Mutating a nanobody against UPF0147 protein TV0625

The target was UPF0147 protein TV0625 from Thermoplasma volcanium.

Target sequence: MVMAMDQNLFNEVMYLLDELSQDTTVPKNVRKVAQDSKTKLSQENESLDLRCATVLSMLDEMANDPNVPSHGRTDLYTIISKLEALAKS

Starting nanobody, numbered sequentially along the chain: QVQLQESGGGLVQAGGSLRLSCAASGFTSSPRSTGWYRQAPGKEREFVAAISSEGYTAYADSVKGRFTISRDNAKNTVYLQMNSLKPEDTAVYYCAAKAIEGGEMYLYWGQGTQVTVSS

The predicted pose of the binder on its target:
Amino acid sequence: MVMAMDQNLFNEVMYLLDELSQDTTVPKNVRKVAQDSKTKLSQENESLDLRCATVLSMLDEMANDPNVPSHGRTDLYTIISKLEALAKS
Amino acid sequence: QVQLQESGGGLVQAGGSLRLSCAASGFTSSPRSTGWYRQAPGKEREFVAAISSEGYTAYADSVKGRFTISRDNAKNTVYLQMNSLKPEDTAVYYCAAKAIEGGEMYLYWGQGTQVTVSS
Repeated sequence: MVMAMDQNLFNEVMYLLDELSQDTTVPKNVRKVAQDSKTKLSQENESLDLRCATVLSMLDEMANDPNVPSHGRTDLYTIISKLEALAKS
Repeated sequence: QVQLQESGGGLVQAGGSLRLSCAASGFTSSPRSTGWYRQAPGKEREFVAAISSEGYTAYADSVKGRFTISRDNAKNTVYLQMNSLKPEDTAVYYCAAKAIEGGEMYLYWGQGTQVTVSS
């Protein structure tokens, strides 16, 4: 029997990524990482653990970029936190 | 001209239910997200729930499991179904939408609708 992932938490992560991908107050590379993260998390042919690990790596690298404005960095850390919780669910 | 019109607020007993509606008009394209915020007297406006253009939803911890956000694209209307209402849910509820116009993201607000939950 395949156990369902935490669908509420998955939806929340996807909501936050969707918002960030459209946020013109952050640089284009931040918006692109958000969009790529949505795409990666949607690839149901891979395990959730692998999808989460890949996206966590991408977001962490972006969150360490000094050119990301402070509100964008805060958004990235919020998403990272939710994604870590999703990976443990 | 962009407009967001809330309806469905009112007075309800604790444990009861209400359904708020937010009708949108005047957008040149569908909003990227639409959601609900609330403000109780003497408190800061706080996030309640939102739905993205792709249908992903997010909720404040205080309302998870009790409130449900949904959208009817044919009517350009977003709903907030509020169940198991508590006195602490008493607030003015505001609809808000984020939409891109001319390459820039704008946040639009409705007028607000009062929800009062009596004990």

All structures and outcomes here were computed rather than measured, and real binding may differ.

The first step was A58S/I100R, and predicted binding got worse. The binder's A58, in CDR2, had rested against target E12 and Y15, while I100, in CDR3, had only grazed target Q22. Both became more polar, but the variant could not be placed reliably on the target, and neither mutation could be blamed individually.

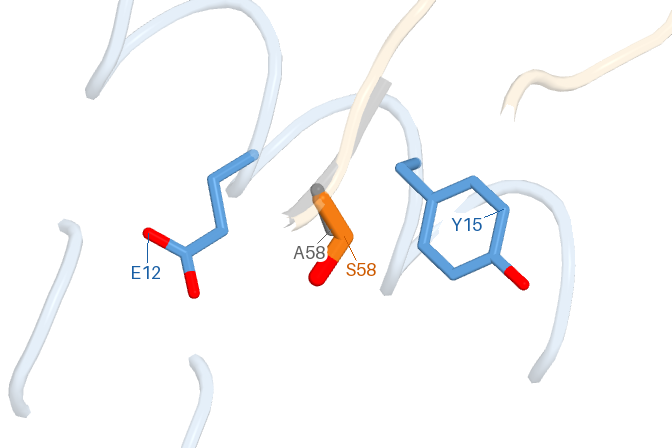
A58S beside target E12 and Y15, with the old side chain gray, the new one orange and target residues blue. Dashes in these pictures mark polar contacts in a single prediction; some don't hold up in repeat predictions, and the text doesn't count them.

For Y56L, the computed verdict was much worse binding. The binder's Y56, in CDR2, had packed against target M14 and Y15, and with leucine no dependable complex emerged. The smaller side chain probably could not replace the broad face of an aromatic ring.

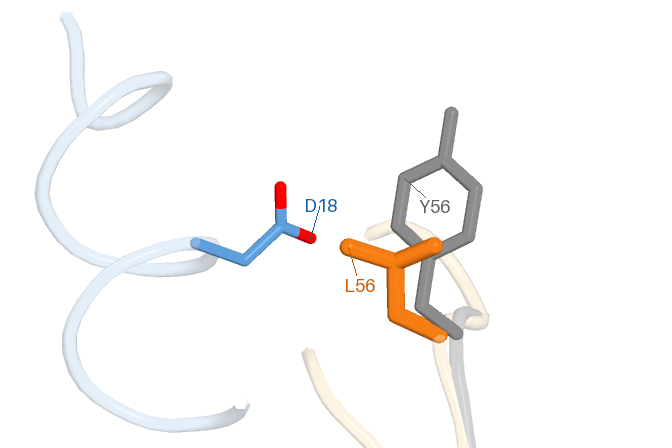
Y56L with target D18, the old binder laid onto the new pose.

R32S/I100R/M105L was predicted to leave the binder about as able to bind. In CDR1, S32 gave up arginine's hydrogen bond and packing with target Q22, while R100 bonded to that residue's backbone. Position 105, in CDR3, stayed peripheral. Elsewhere, binder S52 lost its hold on target D18, and binder T57 gained a backbone hydrogen bond with target E12. These changes may have cancelled out, and the starting design was kept.

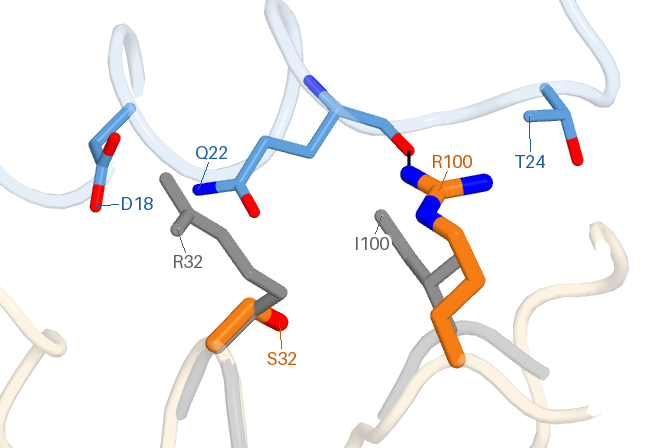
R32S and I100R with target D18, Q22 and T24.

With S53R/E54K, modelled affinity fell far below that of the best design so far. In CDR2, S53 had brushed target D18, and E54 had formed a salt bridge with target K38 despite lying near the acidic D18. No reliable pose remained. Two positive side chains might have suited D18, but the change removed the partner of K38 and may have repelled it.

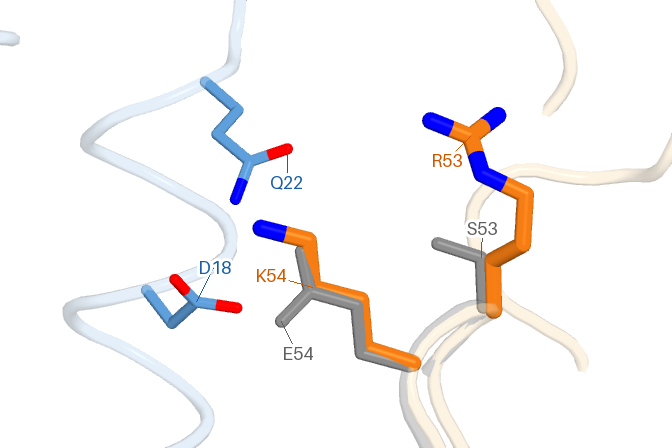
S53R/E54K with target D18 and Q22, the old binder overlaid on the new pose.

The predicted binding call for R32S/I51E/T57D was essentially no change. Binder position 32 again lost its hydrogen bond to target Q22, and the two new CDR2 acids only skimmed the target, like the residues they replaced. Binder I100 gained packing against Q22 and binder M105 a backbone hydrogen bond to target T24, perhaps in compensation. The mutations were not kept.

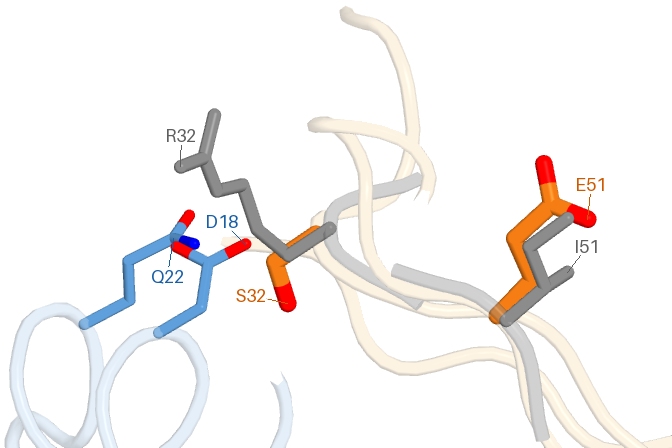
R32S and I51E with target D18 and Q22.

In the E54K variant, computed recognition of the target was poorer, and no trustworthy placement was found. This step isolated the charge reversal and suggested that the binder's salt bridge to target K38 was worth more than relief from repulsion by target D18.

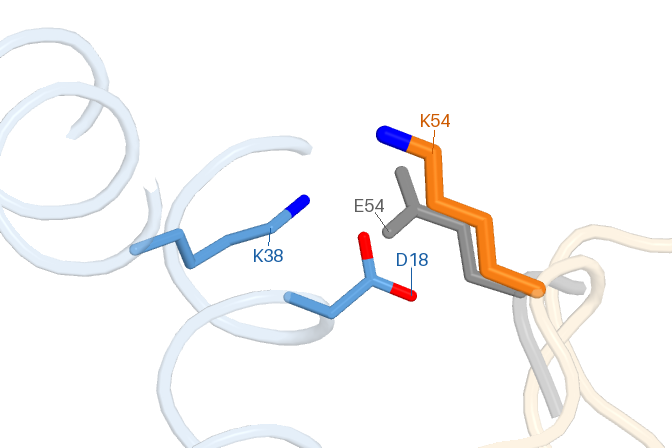
E54K with target D18 and K38.

When it came to E54K/A58S, predicted binding got much worse. The binder lost the acid that paired with target K38, and a hydroxyl was added where alanine had met target E12 and Y15. The pose was uncertain, but the larger drop than with E54K alone suggested that serine at 58 carried its own cost.

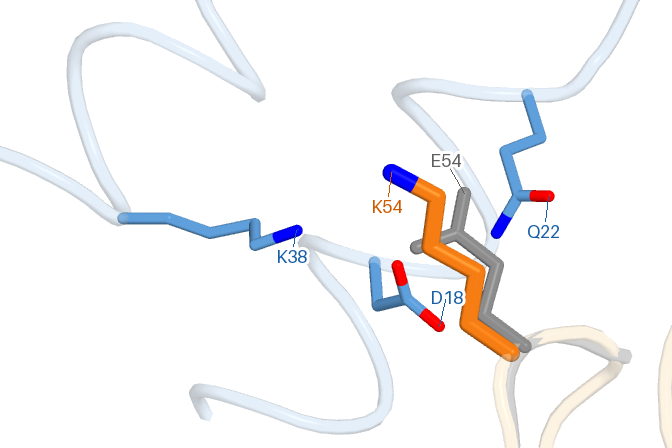
E54K with target D18, Q22 and K38, the old binder laid onto the new pose.

The verdict on S52T was steady predicted binding. Threonine preserved this CDR2 position's packing against target Y15 and D18 but lacked the hydrogen bond to D18, which therefore seemed dispensable here. The starting design remained the best so far.

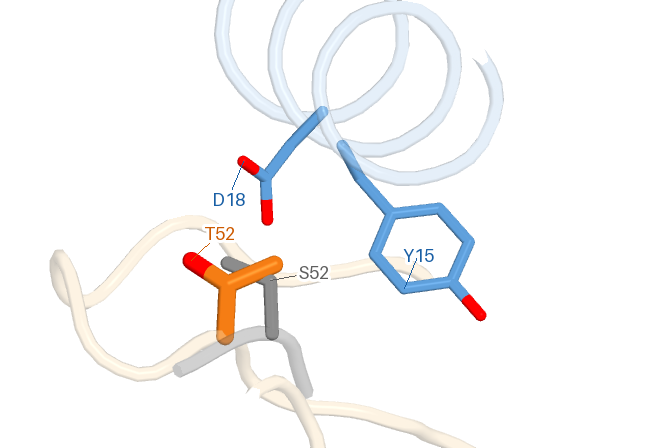
S52T with target Y15 and D18.

S52H/E54Q was expected to leave the binder far less able to bind. Histidine may have been too bulky for the space serine had occupied beside target Y15 and D18, and neutral glutamine could not form a salt bridge with target K38. No convincing complex was obtained, and the two effects could not be separated.

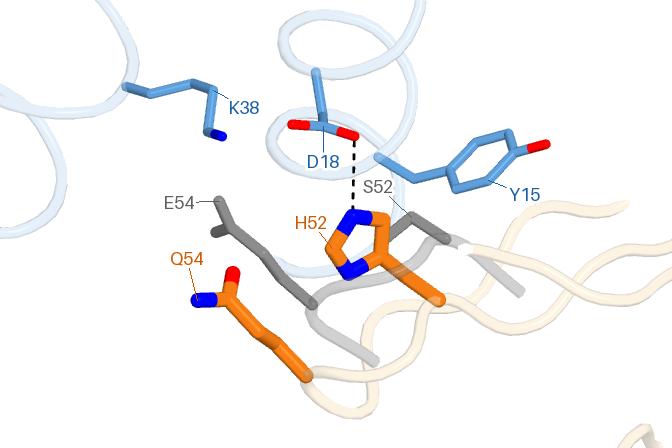
S52H/E54Q with target Y15, D18 and K38.

For R32S/T57S/E104Q, modelled affinity roughly matched the best design so far, which stayed in place. Binder position 57 and CDR3 position 104 made only glancing contacts before and after. S32 once more gave up the hydrogen bond to target Q22, reinforcing the impression that arginine was not needed there.

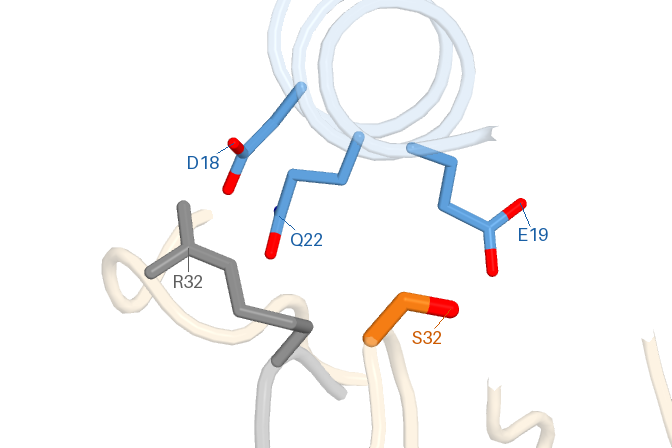
R32S with target D18, E19 and Q22.

The computed binding call for I100Y was a gain. Where isoleucine had scarcely reached target Q22, tyrosine packed against both Q22 and D23. Its larger ring probably bridged a gap between CDR3 and the target. I100Y was carried forward.

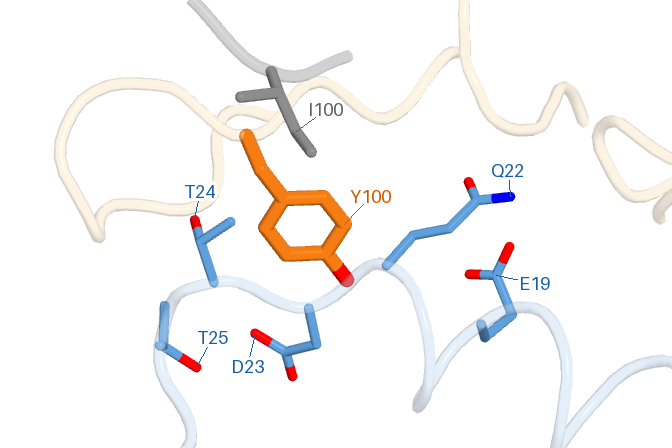
I100Y with target E19, Q22, D23, T24 and T25, the old binder overlaid on the new pose.

In the A50Y/S53R/E104L variant, predicted recognition was far poorer. In the best design so far, CDR2's A50 sat against target Y15, S53 now formed hydrogen bonds with target D18 and Q22, and binder E104 grazed target T24. Large side chains at 50 and 53 may have crowded the target helix, although there was no reliable pose to confirm it.

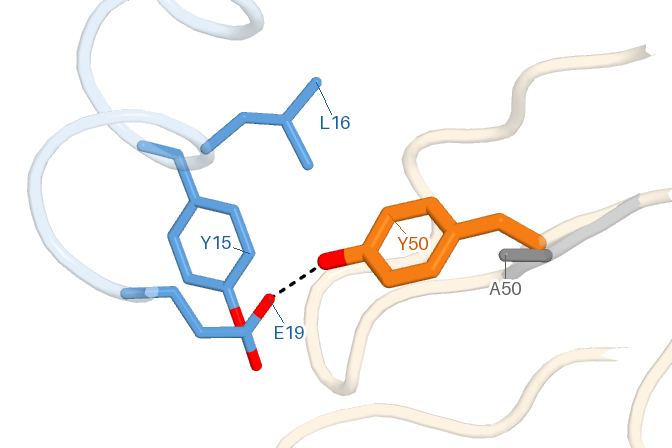
A50Y with target Y15, L16 and E19, the old binder laid onto the new pose.

With A58I, predicted binding stayed about where it was. Alanine now packed only against target Y15, whereas isoleucine also reached E12 and L16, and binder S33, Y56 and Y100 gained packing too. The contacts did not explain why this brought no benefit. The mutation was not retained at this step.

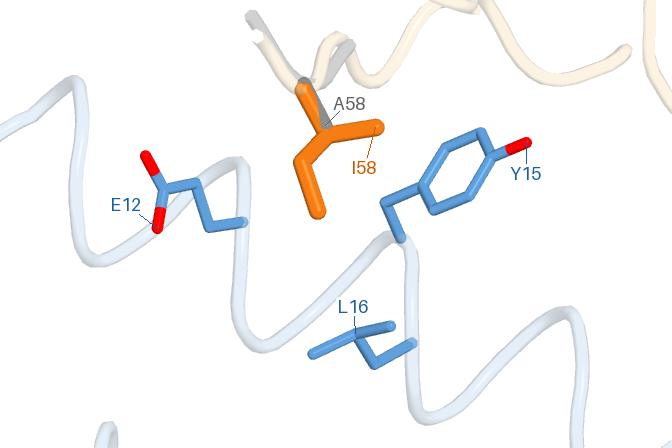
A58I with target E12, Y15 and L16.

For S52N/T57W/A58I, the computed verdict was greatly improved binding. Threonine at 57 had hardly met the target, but W57 packed against target N11, made a backbone hydrogen bond to it and also bonded to target N8. Binder I58 covered target E12, Y15 and L16, while N52 kept the contact with Y15 but not D18. The pose shifted, bringing binder Y56 against target F10 and N11, placing binder R32 near the like charge of target K38, and breaking the hydrogen bond from binder S33 to target E19. Tryptophan was a plausible contributor, since A58I alone had changed little, but it was not tested separately. All three mutations were carried forward.

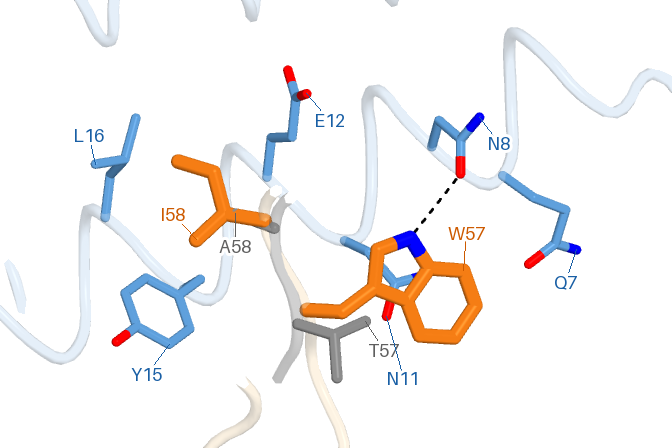
T57W and A58I with target Q7, N8, N11, E12, Y15 and L16.

R32N/Y106R was predicted to leave the binder slightly better able to bind. N32 kept the hydrogen bond to target Q22, giving up arginine's packing there and a salt bridge with target D18, but removing a positive charge near target K38. Binder N52 gained a hydrogen bond to D18. Position 106, in CDR3, had no stable target contact in either form. Reduced repulsion may have helped, though neither mutation was isolated, and both were kept.

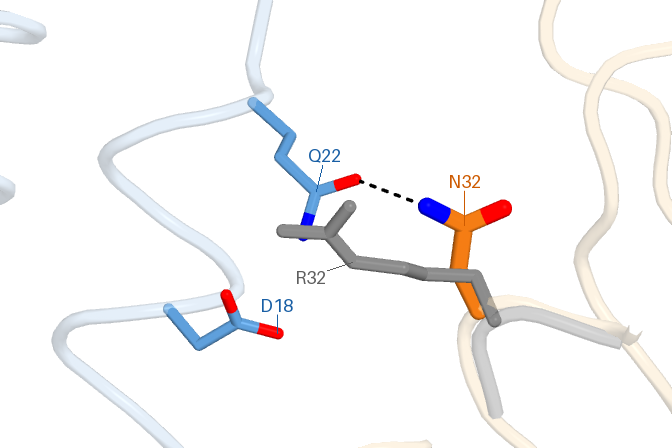
R32N with target D18 and Q22.

With N52T/W57T/I58A, modelled affinity dropped far below that of the best design so far. The mutations removed the asparagine bonded to target D18 and the two large side chains that had engaged target N8, N11, E12, Y15 and L16. The binder could no longer be placed with confidence, consistent with these CDR2 residues anchoring it as a group.

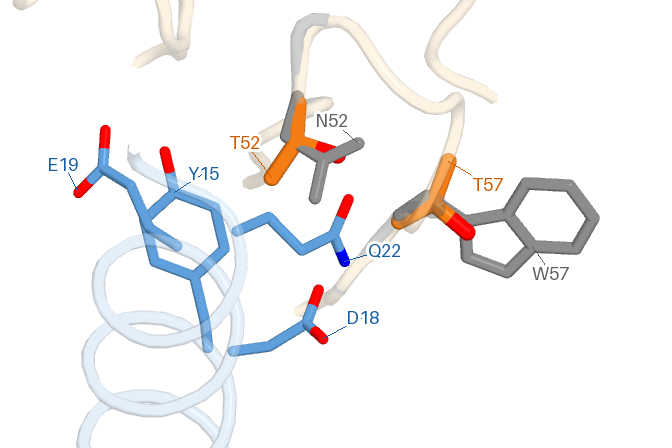
N52T and W57T with target Y15, D18, E19 and Q22, the old binder overlaid on the new pose.

The predicted binding call for N32L/Y56V/I58W was a large loss. Binder L32 touched target Q22 without a hydrogen bond, and V56 kept target N11 but lost M14 and Y15. Binder W58 traded target L16 for N11, while its neighbour W57 lost its packing on N11 and its bonds to target N8 and E12. New hydrogen bonds from binder S33 and Y59 evidently did not compensate. The missing ring at 56 echoed Y56L, and the bulk at 58 may have displaced W57.

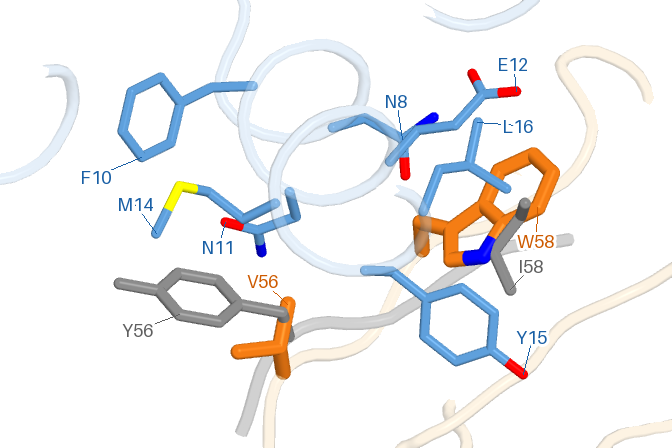
Y56V and I58W with target N8, F10, N11, E12, M14, Y15 and L16.

In the N52T/E54R/W57T variant, computed recognition was far poorer, with no dependable pose. The binder lost the asparagine bonded to target D18 and the tryptophan lying against target N11, and the partner of target K38 became positive. This fitted the other losses involving position 54, though the blame could not be apportioned.

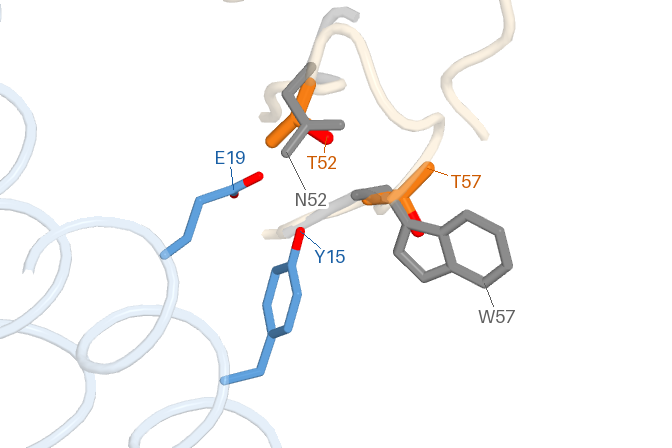
N52T and W57T with target Y15 and E19, the old binder laid onto the new pose.

The best design overall carried R32N/S52N/T57W/A58I/I100Y/Y106R. It was predicted to bind far better than the starting nanobody, with a confidently modelled interface.

Final sequence: QVQLQESGGGLVQAGGSLRLSCAASGFTSSPNSTGWYRQAPGKEREFVAAINSEGYWIYADSVKGRFTISRDNAKNTVYLQMNSLKPEDTAVYYCAAKAYEGGEMRLYWGQGTQVTVSS

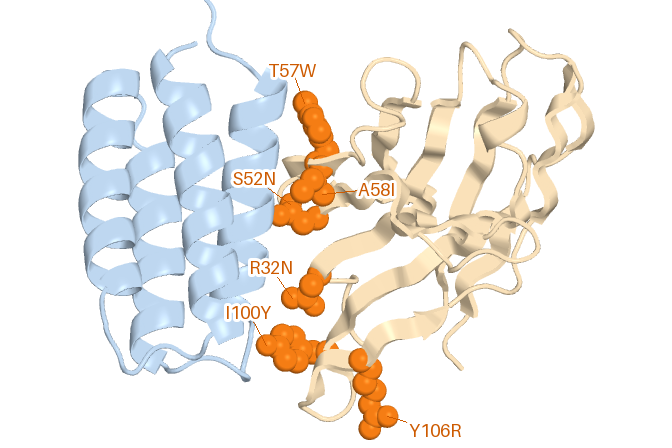
The whole final complex, with the target pale blue, the binder pale orange and side chains that differ from the start as orange spheres.

The predictions favored a binder whose CDR2 covered the target's helical face around N11, E12, M14 and Y15. That meant an aromatic tyrosine at 56, together with tryptophan at 57, a branched hydrophobic isoleucine at 58 and a compact asparagine at 52 bonded to target D18, the last three supported as a set. Small binder residues at 33 and 50 lay against target Y15. Salt bridges joined binder E54 to target K38, binder K98 to target E19 and the binder's framework K64 to target E12. At the edge, a neutral polar residue sufficed at 32 beside target Q22, and tyrosine at 100 helped when introduced, although it was not among the main final contacts.

The predictions argued against smaller aliphatic residues at 56 and against giving up the acid at 54, especially for a positive charge. Bulky residues at 50, 52 or 53, and serine or tryptophan at 58, also looked unfavorable, with less certainty because they were tried only alongside other mutations.